The starting design is a 64-residue minibinder that lays its second and third helices against a helical face of its target, a bacterial rubrerythrin diiron-binding domain-containing protein.

Target sequence: MSVFAASDIVEVAIRIEENGVNFYKFAEQIAKQQEAKELFAHLALEEVKHKKIFEQIFAKMEKSNTPESYEGEYNAYLRSYVDNNIIFTKEAMDKELSKVKDTIAAFDFAIRRELDSILYYHEIKKLVPAAQHGTIEQVIEEERKHFSILTEMKKRFTKQ

Starting binder: GMTFDEFLREVRELVERVKDAPSGSDEGREAKEALYDFMEYAALQLTEEQANELMREAARVMRQ

In silico complex, binder last:
């Protein structure tokens, strides 16, 4: 596999969002406080919305005869980033979730997950057709809000 | 404490460490853990607007 096609990059984004849905449903189940449960349930729905957005982008790119692809240093950077930061298998995800034992650990995992997705989506925005840039930027902005909300709620629970 | 300019400088350095680390290396994992810890620390010290700006800077450097 010598070149990342833009559709491959978006397929990774779909997987990131699917992992997010699964995580937030799990976090809702283990959280003790009602406010945390409600936040995690809401964030699971947000990740479903984001997954559908990337599925729509992917479908449009699949209809193209020759989607854009990128070579050289940029492609190598993206491969390294994906290899180091993205959980691809259900087995690997289940292993990581087994380490999340309480509400604070769920906030820790959620916060790190949101940062990872924000950084990845910034990297890939330039690699998809320009028509999709505004949509991806909107997803990024929503993920930044999620990061802020999670960090603030963790702070409140830690102080109490 | 740290000034906001110092937060910006530190996040740039941490992101560069993540970018420069060999794929699958211990150095990469440690750099990423340092970045997570720093961003969480920053969120507790900074206003929401400053923390969001710091996040935008991290993303900008990652994209370079």
């Amino acid at each position: 596999m010598s070149v990342f096609a833009a559709s491959d990059i978006v397929e990774v984004a779909i997987r990131i969002e699917e992992n997010g849905v699964n995580f937030y449903k799990f976090a809702e189940q283990i959280a003790k406080q009602q406010e945390a449960k409600e936040l995690f349930a809401h964030l699971a729905l947000e990740e479903v919305k984001h997954k559908k957005i990337f599925e729509q982008i992917f479908a449009k790119m699949e209809k193209s005869n020759t989607p854009e692809s990128y070579e050289g240093e940029y492609n190598a950077y993206l491969r390294s980033y994906v290899d180091n930061n993205i959980i691809f298998t259900k087995e690997a995800m289940d292993k990581e979730l087994s380490k999340v034992k309480d509400t604070i650990a769920a906030f820790d995992f959620a916060i790190r997950r949101e940062l990872d997705s924000i950084l990845y989506y910034h990297e890939i925005k330039k690699l998809v057709p320009a028509a999709q840039h505004g949509t991806i930027e909107q997803v990024i902005e929503e993920e930044r809000k999620h990061f802020s909300i999670l960090t603030e709620m963790k702070k409140r629970f830690t102080k109490q | 404490g740290m000034t906001f300019d110092e937060f910006l400088r530190e996040v740039r350095e941490l992101v560069e460490r993540v970018k420069d680390a060999p794929s699958g290396s211990d150095e990469g994992r440690e750099a990423k853990e340092a970045l997570y810890d720093f961003m969480e620390y920053a969120a507790l010290q900074l206003t929401e607007e400053q923390a969001n700006e710091l996040m935008r800077e991290a993303a900008r450097v990652m994209r370079q």

All structures and binding outcomes here are computed predictions, not measurements.

On binder helix 2, Lys32, Glu33, Tyr36 and Asp37 meet a patch that includes target Asn85, Arg112 and Asp116, while Glu40, Ala43 and Leu44 face target Lys154, Thr151 and Lys155. Binder Met39 and, from helix 3, Met55 converge on target Leu115. The end of helix 3 reaches target Tyr77, Tyr81 and His122. Each trial makes one edit to the reference, the best design so far, and is compared with it.

## Trial 1: Y36W

What happens when Tyr36 on binder helix 2 becomes tryptophan?

Result: Y36W is predicted to destabilize the complex. Tyrosine lies against target Arg112, Leu115 and Asp116 and hydrogen-bonds to Asp116. With tryptophan the binder cannot be placed reliably, perhaps because the larger ring fits poorly and lacks the hydroxyl.

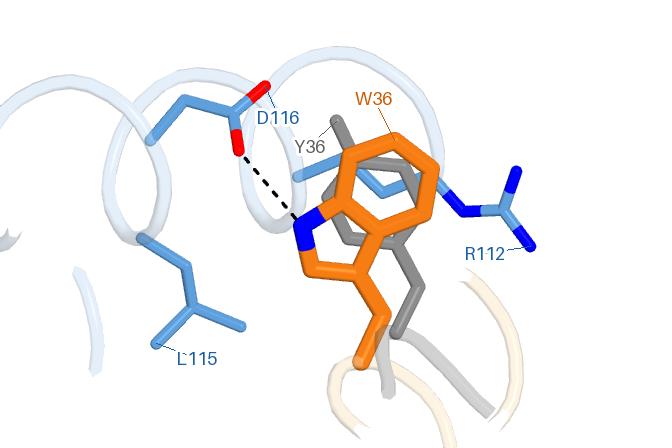
Y36W beside target Arg112, Leu115 and Asp116, with the old side chain gray, the new one orange and target residues blue. Dashes in these pictures mark polar contacts in a single prediction; the description keeps to bonds found in a majority of the models.

## Trial 2: A43F

How does phenylalanine fare in place of Ala43, further along binder helix 2?

Result: A43F is predicted to leave stability about the same, so alanine stays. Alanine touches target Thr151, and the ring also reaches Phe147 and Ser148. There appears to be room here, but filling it brings no clear benefit.

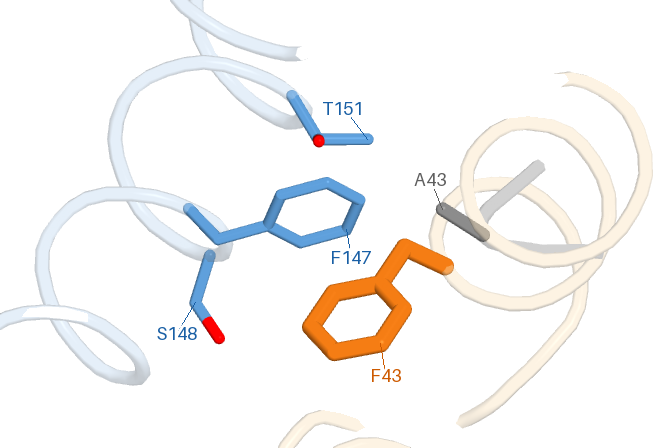
A43F with target Phe147, Ser148 and Thr151.

## Trial 3: A43P

What does proline do at the same position?

Result: A43P is predicted to destabilize the complex. Alanine's contact with target Thr151 gives way to an uncertain binding arrangement. Proline cannot donate a backbone hydrogen bond, so it probably distorts this part of helix 2.

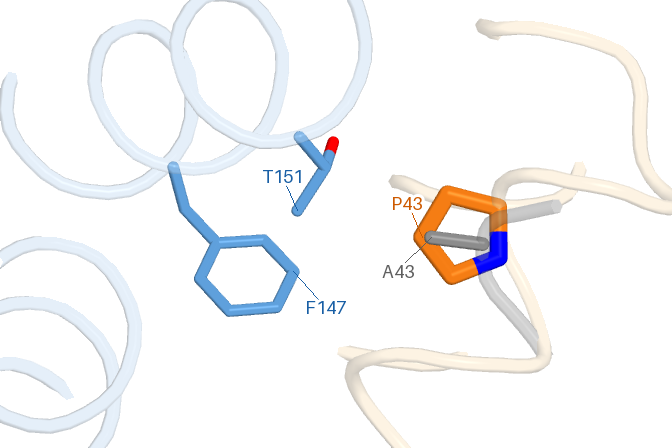
A43P with target Phe147 and Thr151.

## Trial 4: A43H

And if binder Ala43 becomes histidine?

Result: Predicted stability is essentially unchanged by A43H, and the edit is not kept. Histidine retains target Thr151, adds Phe147 and hydrogen-bonds to Ser148. The binder shifts, its Asn52 bonding to target Arg144 while its Arg56 and Arg63 meet target His122 and Tyr74. Extra contacts alone need not make a better design.

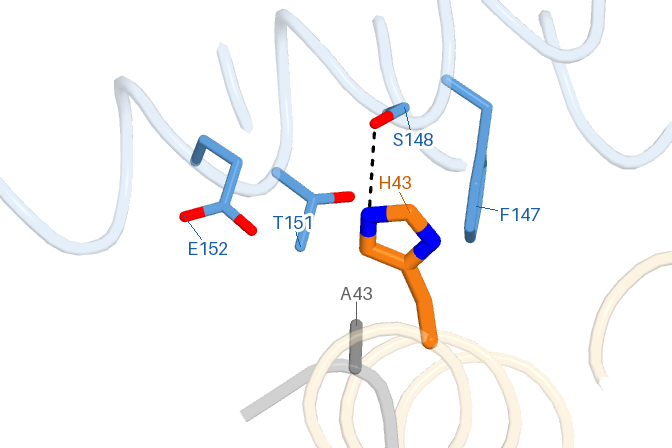
A43H with target Phe147, Ser148, Thr151 and Glu152.

## Trial 5: Y36E

What follows from exchanging binder Tyr36 for glutamate?

Result: Y36E is predicted to destabilize the complex. Where tyrosine covers target Arg112, Leu115 and Asp116, glutamate yields no dependable placement. It could pair with Arg112, but may repel Asp116. Together with Y36W, this suggests that the site prefers a ring bearing a hydroxyl.

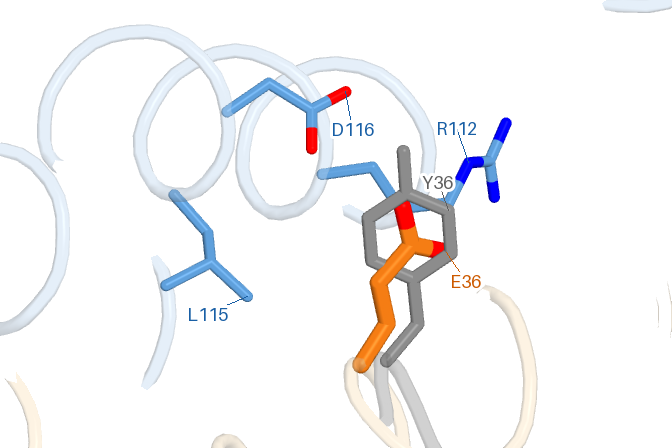
Y36E with target Arg112, Leu115 and Asp116.

## Trial 6: K32L

How does leucine compare with Lys32 on binder helix 2?

Result: The prediction is that K32L destabilizes the complex. Lysine makes a hydrogen bond to target Asn85 and a salt bridge to Asp116. Leucine can make neither, which may be why the binder finds no well-defined position.

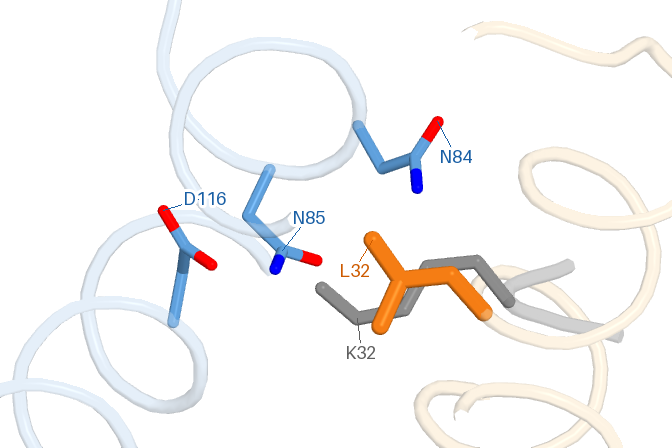
K32L with target Asn84, Asn85 and Asp116.

## Trial 7: M55F

What happens when Met55 on binder helix 3 becomes phenylalanine?

Result: M55F is predicted to stabilize the complex greatly, and this design becomes the reference. Both side chains nestle among target Leu115, Ile118, Arg144 and Phe147, but the rigid ring plausibly fills this largely nonpolar pocket better. Elsewhere, binder Leu44 gains contact with target Glu152, and binder Asp37 loses its salt bridge to target Arg112.

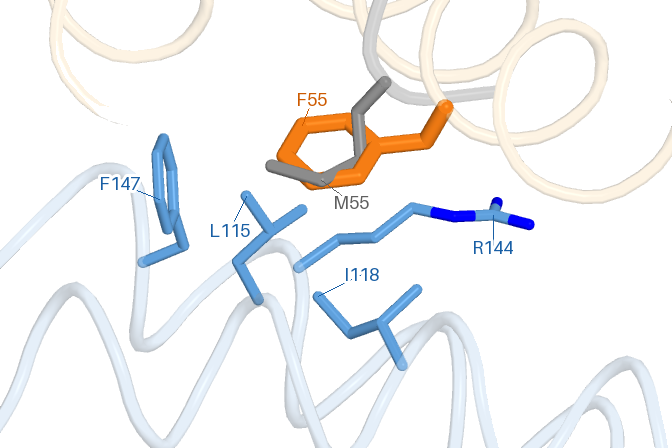
M55F with target Leu115, Ile118, Arg144 and Phe147.

## Trial 8: R29E

What does reversing the charge of Arg29 on binder helix 2 do?

Result: R29E is predicted to destabilize the complex. Neither arginine nor glutamate consistently touches the target, so direct contacts do not explain this. Nearby binder Lys32 loses its hydrogen bond to target Asn85, possibly because the new acid, one turn away, draws it aside.

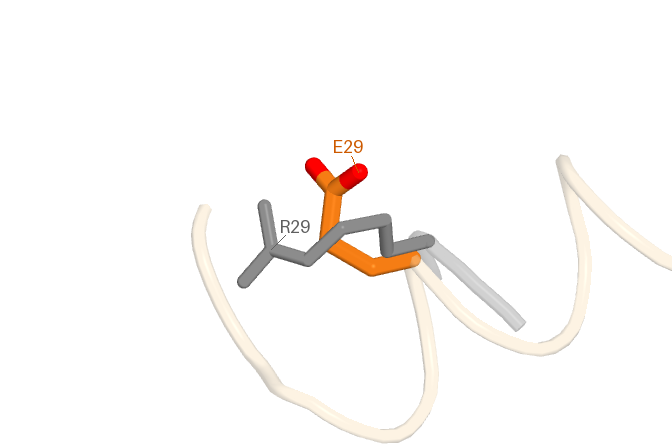
R29E on the binder, with no target residue near enough to draw.

## Trial 9: L44R

How does arginine fare in place of Leu44, late in binder helix 2?

Result: L44R is predicted to destabilize the complex severely. Leucine rests against target Thr151, Glu152 and Lys155, whereas the arginine variant has no reliable docking position. Lost nonpolar packing and repulsion from Lys155 may outweigh any attraction to Glu152.

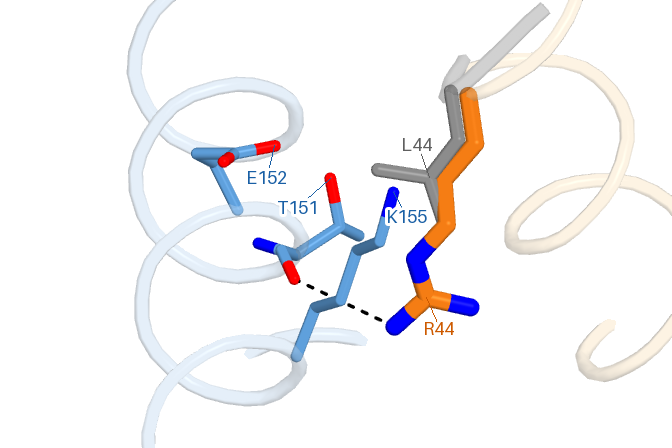
L44R with target Thr151, Glu152 and Lys155.

## Trial 10: K32R

What if binder Lys32 becomes arginine, keeping its charge?

Result: A large destabilization is predicted for K32R. In the reference, lysine hydrogen-bonds to target Asn85; with arginine, the binder's placement is uncertain. Since leucine is also disfavored, the site seems to depend on lysine's particular reach and compact amino group.

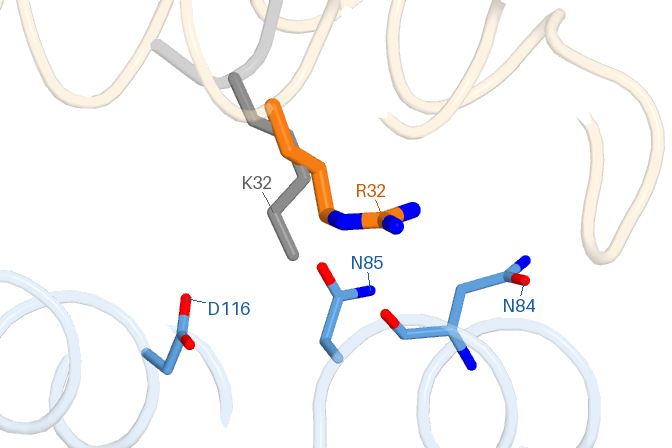
K32R with target Asn84, Asn85 and Asp116.

## Trial 11: F55H

How does histidine's ring compare with that of binder Phe55?

Result: F55H is predicted to destabilize the complex sharply. Histidine keeps target Ile118 and Phe147 but loses Leu115 and Arg144. Binder Leu44 and Met62 also part from target Glu152 and Tyr81, respectively. A smaller, more polar ring probably leaves the pocket underfilled.

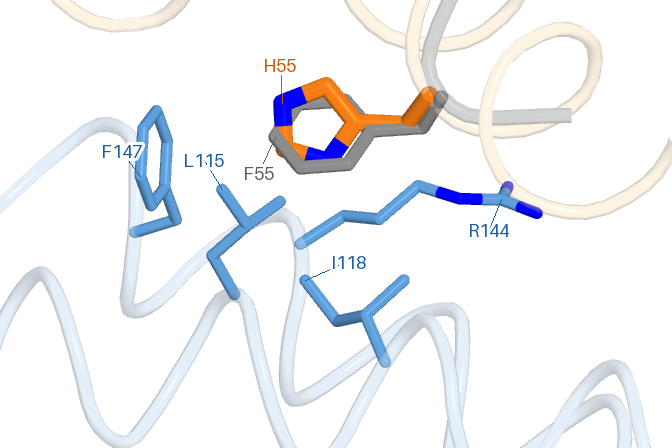
F55H with target Leu115, Ile118, Arg144 and Phe147.

## Trial 12: E40Q

What follows when Glu40 on binder helix 2 becomes neutral glutamine?

Result: E40Q is predicted to stabilize the complex strongly and joins M55F in the reference. Glutamate touches target Ile111 and forms a salt bridge with Lys154, but sits near negatively charged Asp108. Glutamine keeps Ile111, hydrogen-bonds to Lys154 and adds target Phe147 and Thr151. Removing the charge likely relieves repulsion and makes the side chain easier to bury.

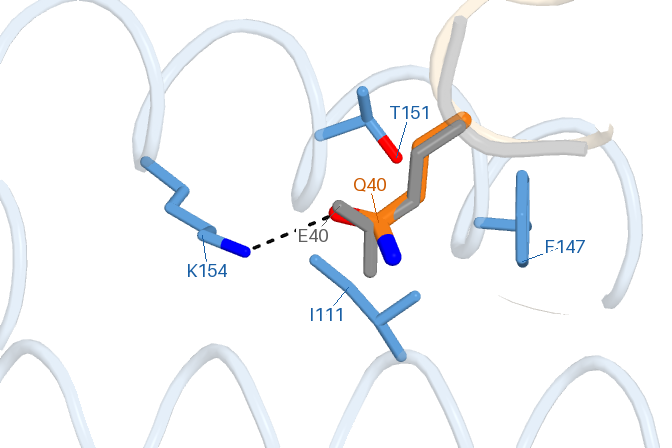
E40Q with target Ile111, Phe147, Thr151 and Lys154.

## Trial 13: R63E

What does glutamate do in place of Arg63, at the end of binder helix 3?

Result: R63E is predicted to destabilize the complex greatly. Arginine lies along target Glu123 and Lys126, despite sharing the lysine's charge. Glutamate instead hydrogen-bonds to target His122 and pairs with Lys125, while binder Met62 gains target Leu119 and Glu123. However, binder Gln40 and Ala43 lose target Phe147, and binder Ala51 loses target Arg144. The gains at the edge may come at the cost of central packing.

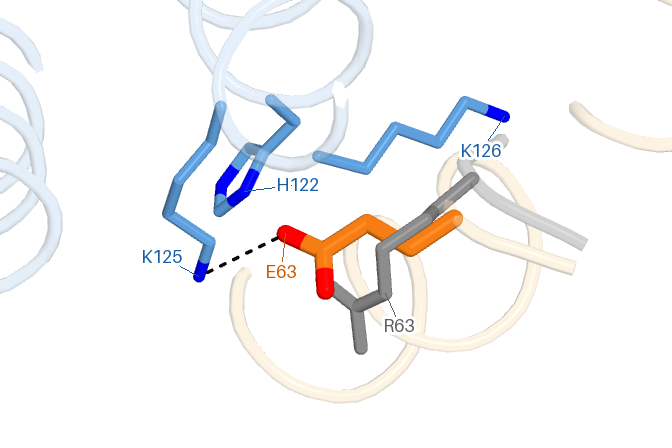
R63E with target His122, Lys125 and Lys126, the old binder overlaid on the new pose.

## Trial 14: Q40K

How does a positive lysine fare in place of binder Gln40?

Result: With Q40K, the complex is predicted to be much less stable. Lysine still touches target Ile111, Phe147 and Thr151, but the hydrogen bond to Lys154 gives way to probable repulsion. Binder Ala51 also loses target Arg144. With target Asp108 and Lys154 both nearby, either charge seems to meet an unfavorable neighbor.

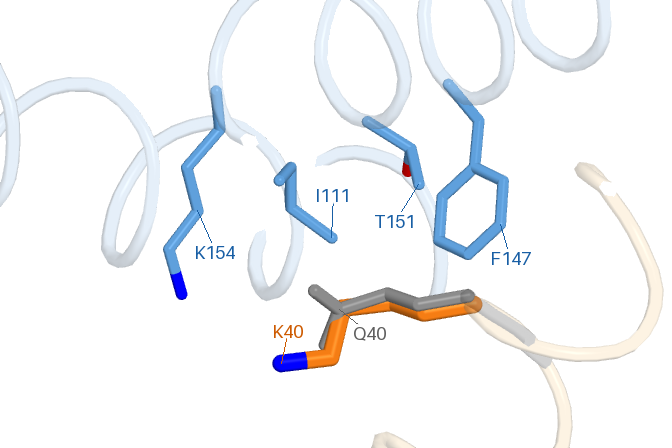
Q40K with target Ile111, Phe147, Thr151 and Lys154.

## Trial 15: Q40Y

What about an uncharged tyrosine at binder position 40?

Result: Q40Y is predicted to destabilize the complex heavily. Glutamine fits among target Ile111, Phe147, Thr151 and Lys154, but no trustworthy arrangement emerges with tyrosine. Neutrality is apparently not enough, and the ring may be too bulky.

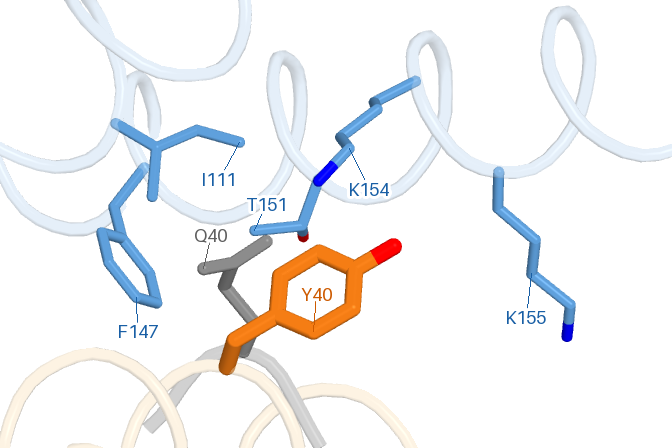
Q40Y with target Ile111, Phe147, Thr151, Lys154 and Lys155.

## Trial 16: A43S

What happens when binder Ala43 gains a hydroxyl as serine?

Result: A43S is predicted to stabilize the complex and is carried into the reference. Alanine by now touches target Phe147, and serine does the same, so the contacts do not explain the gain. A small polar group may suit the surroundings, though no new hydrogen bond to the target appears.

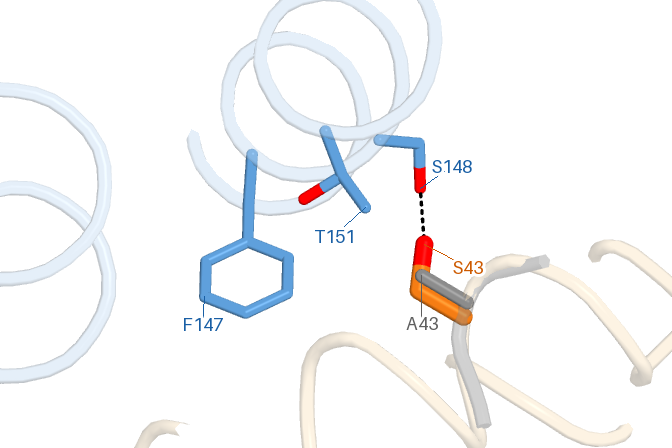
A43S with target Phe147, Ser148 and Thr151.

## The final design

The best design combines M55F, E40Q and A43S. It is predicted to form a far more stable complex than the starting design, with a confidently modelled interface.

Final binder: GMTFDEFLREVRELVERVKDAPSGSDEGREAKEALYDFMQYASLQLTEEQANELFREAARVMRQ

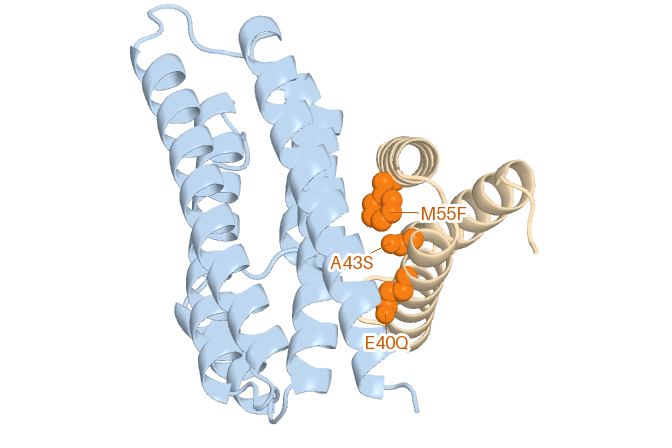
The whole final complex, with the target pale blue, the binder pale orange and side chains that differ from the start as orange spheres.

## What this target wants

The predictions favor a binder that covers the nonpolar surface around target Leu115, Ile118 and Phe147. Phenylalanine at binder position 55 does this better than methionine or histidine. Position 40 favors a neutral, moderately sized glutamine that can bond to target Lys154, over either charge or a bulky ring.

Around that center, the predictions favor keeping binder Tyr36 against target Asp116, binder Lys32 by target Asn85, and binder Leu44 against target Thr151 and Lys155. Serine is favored at binder position 43; in the starting design, rings there make little difference and proline is harmful. Swapping binder Arg29 or Arg63 for glutamate is best avoided, even though the first makes no lasting target contact and the second sits beside a like charge.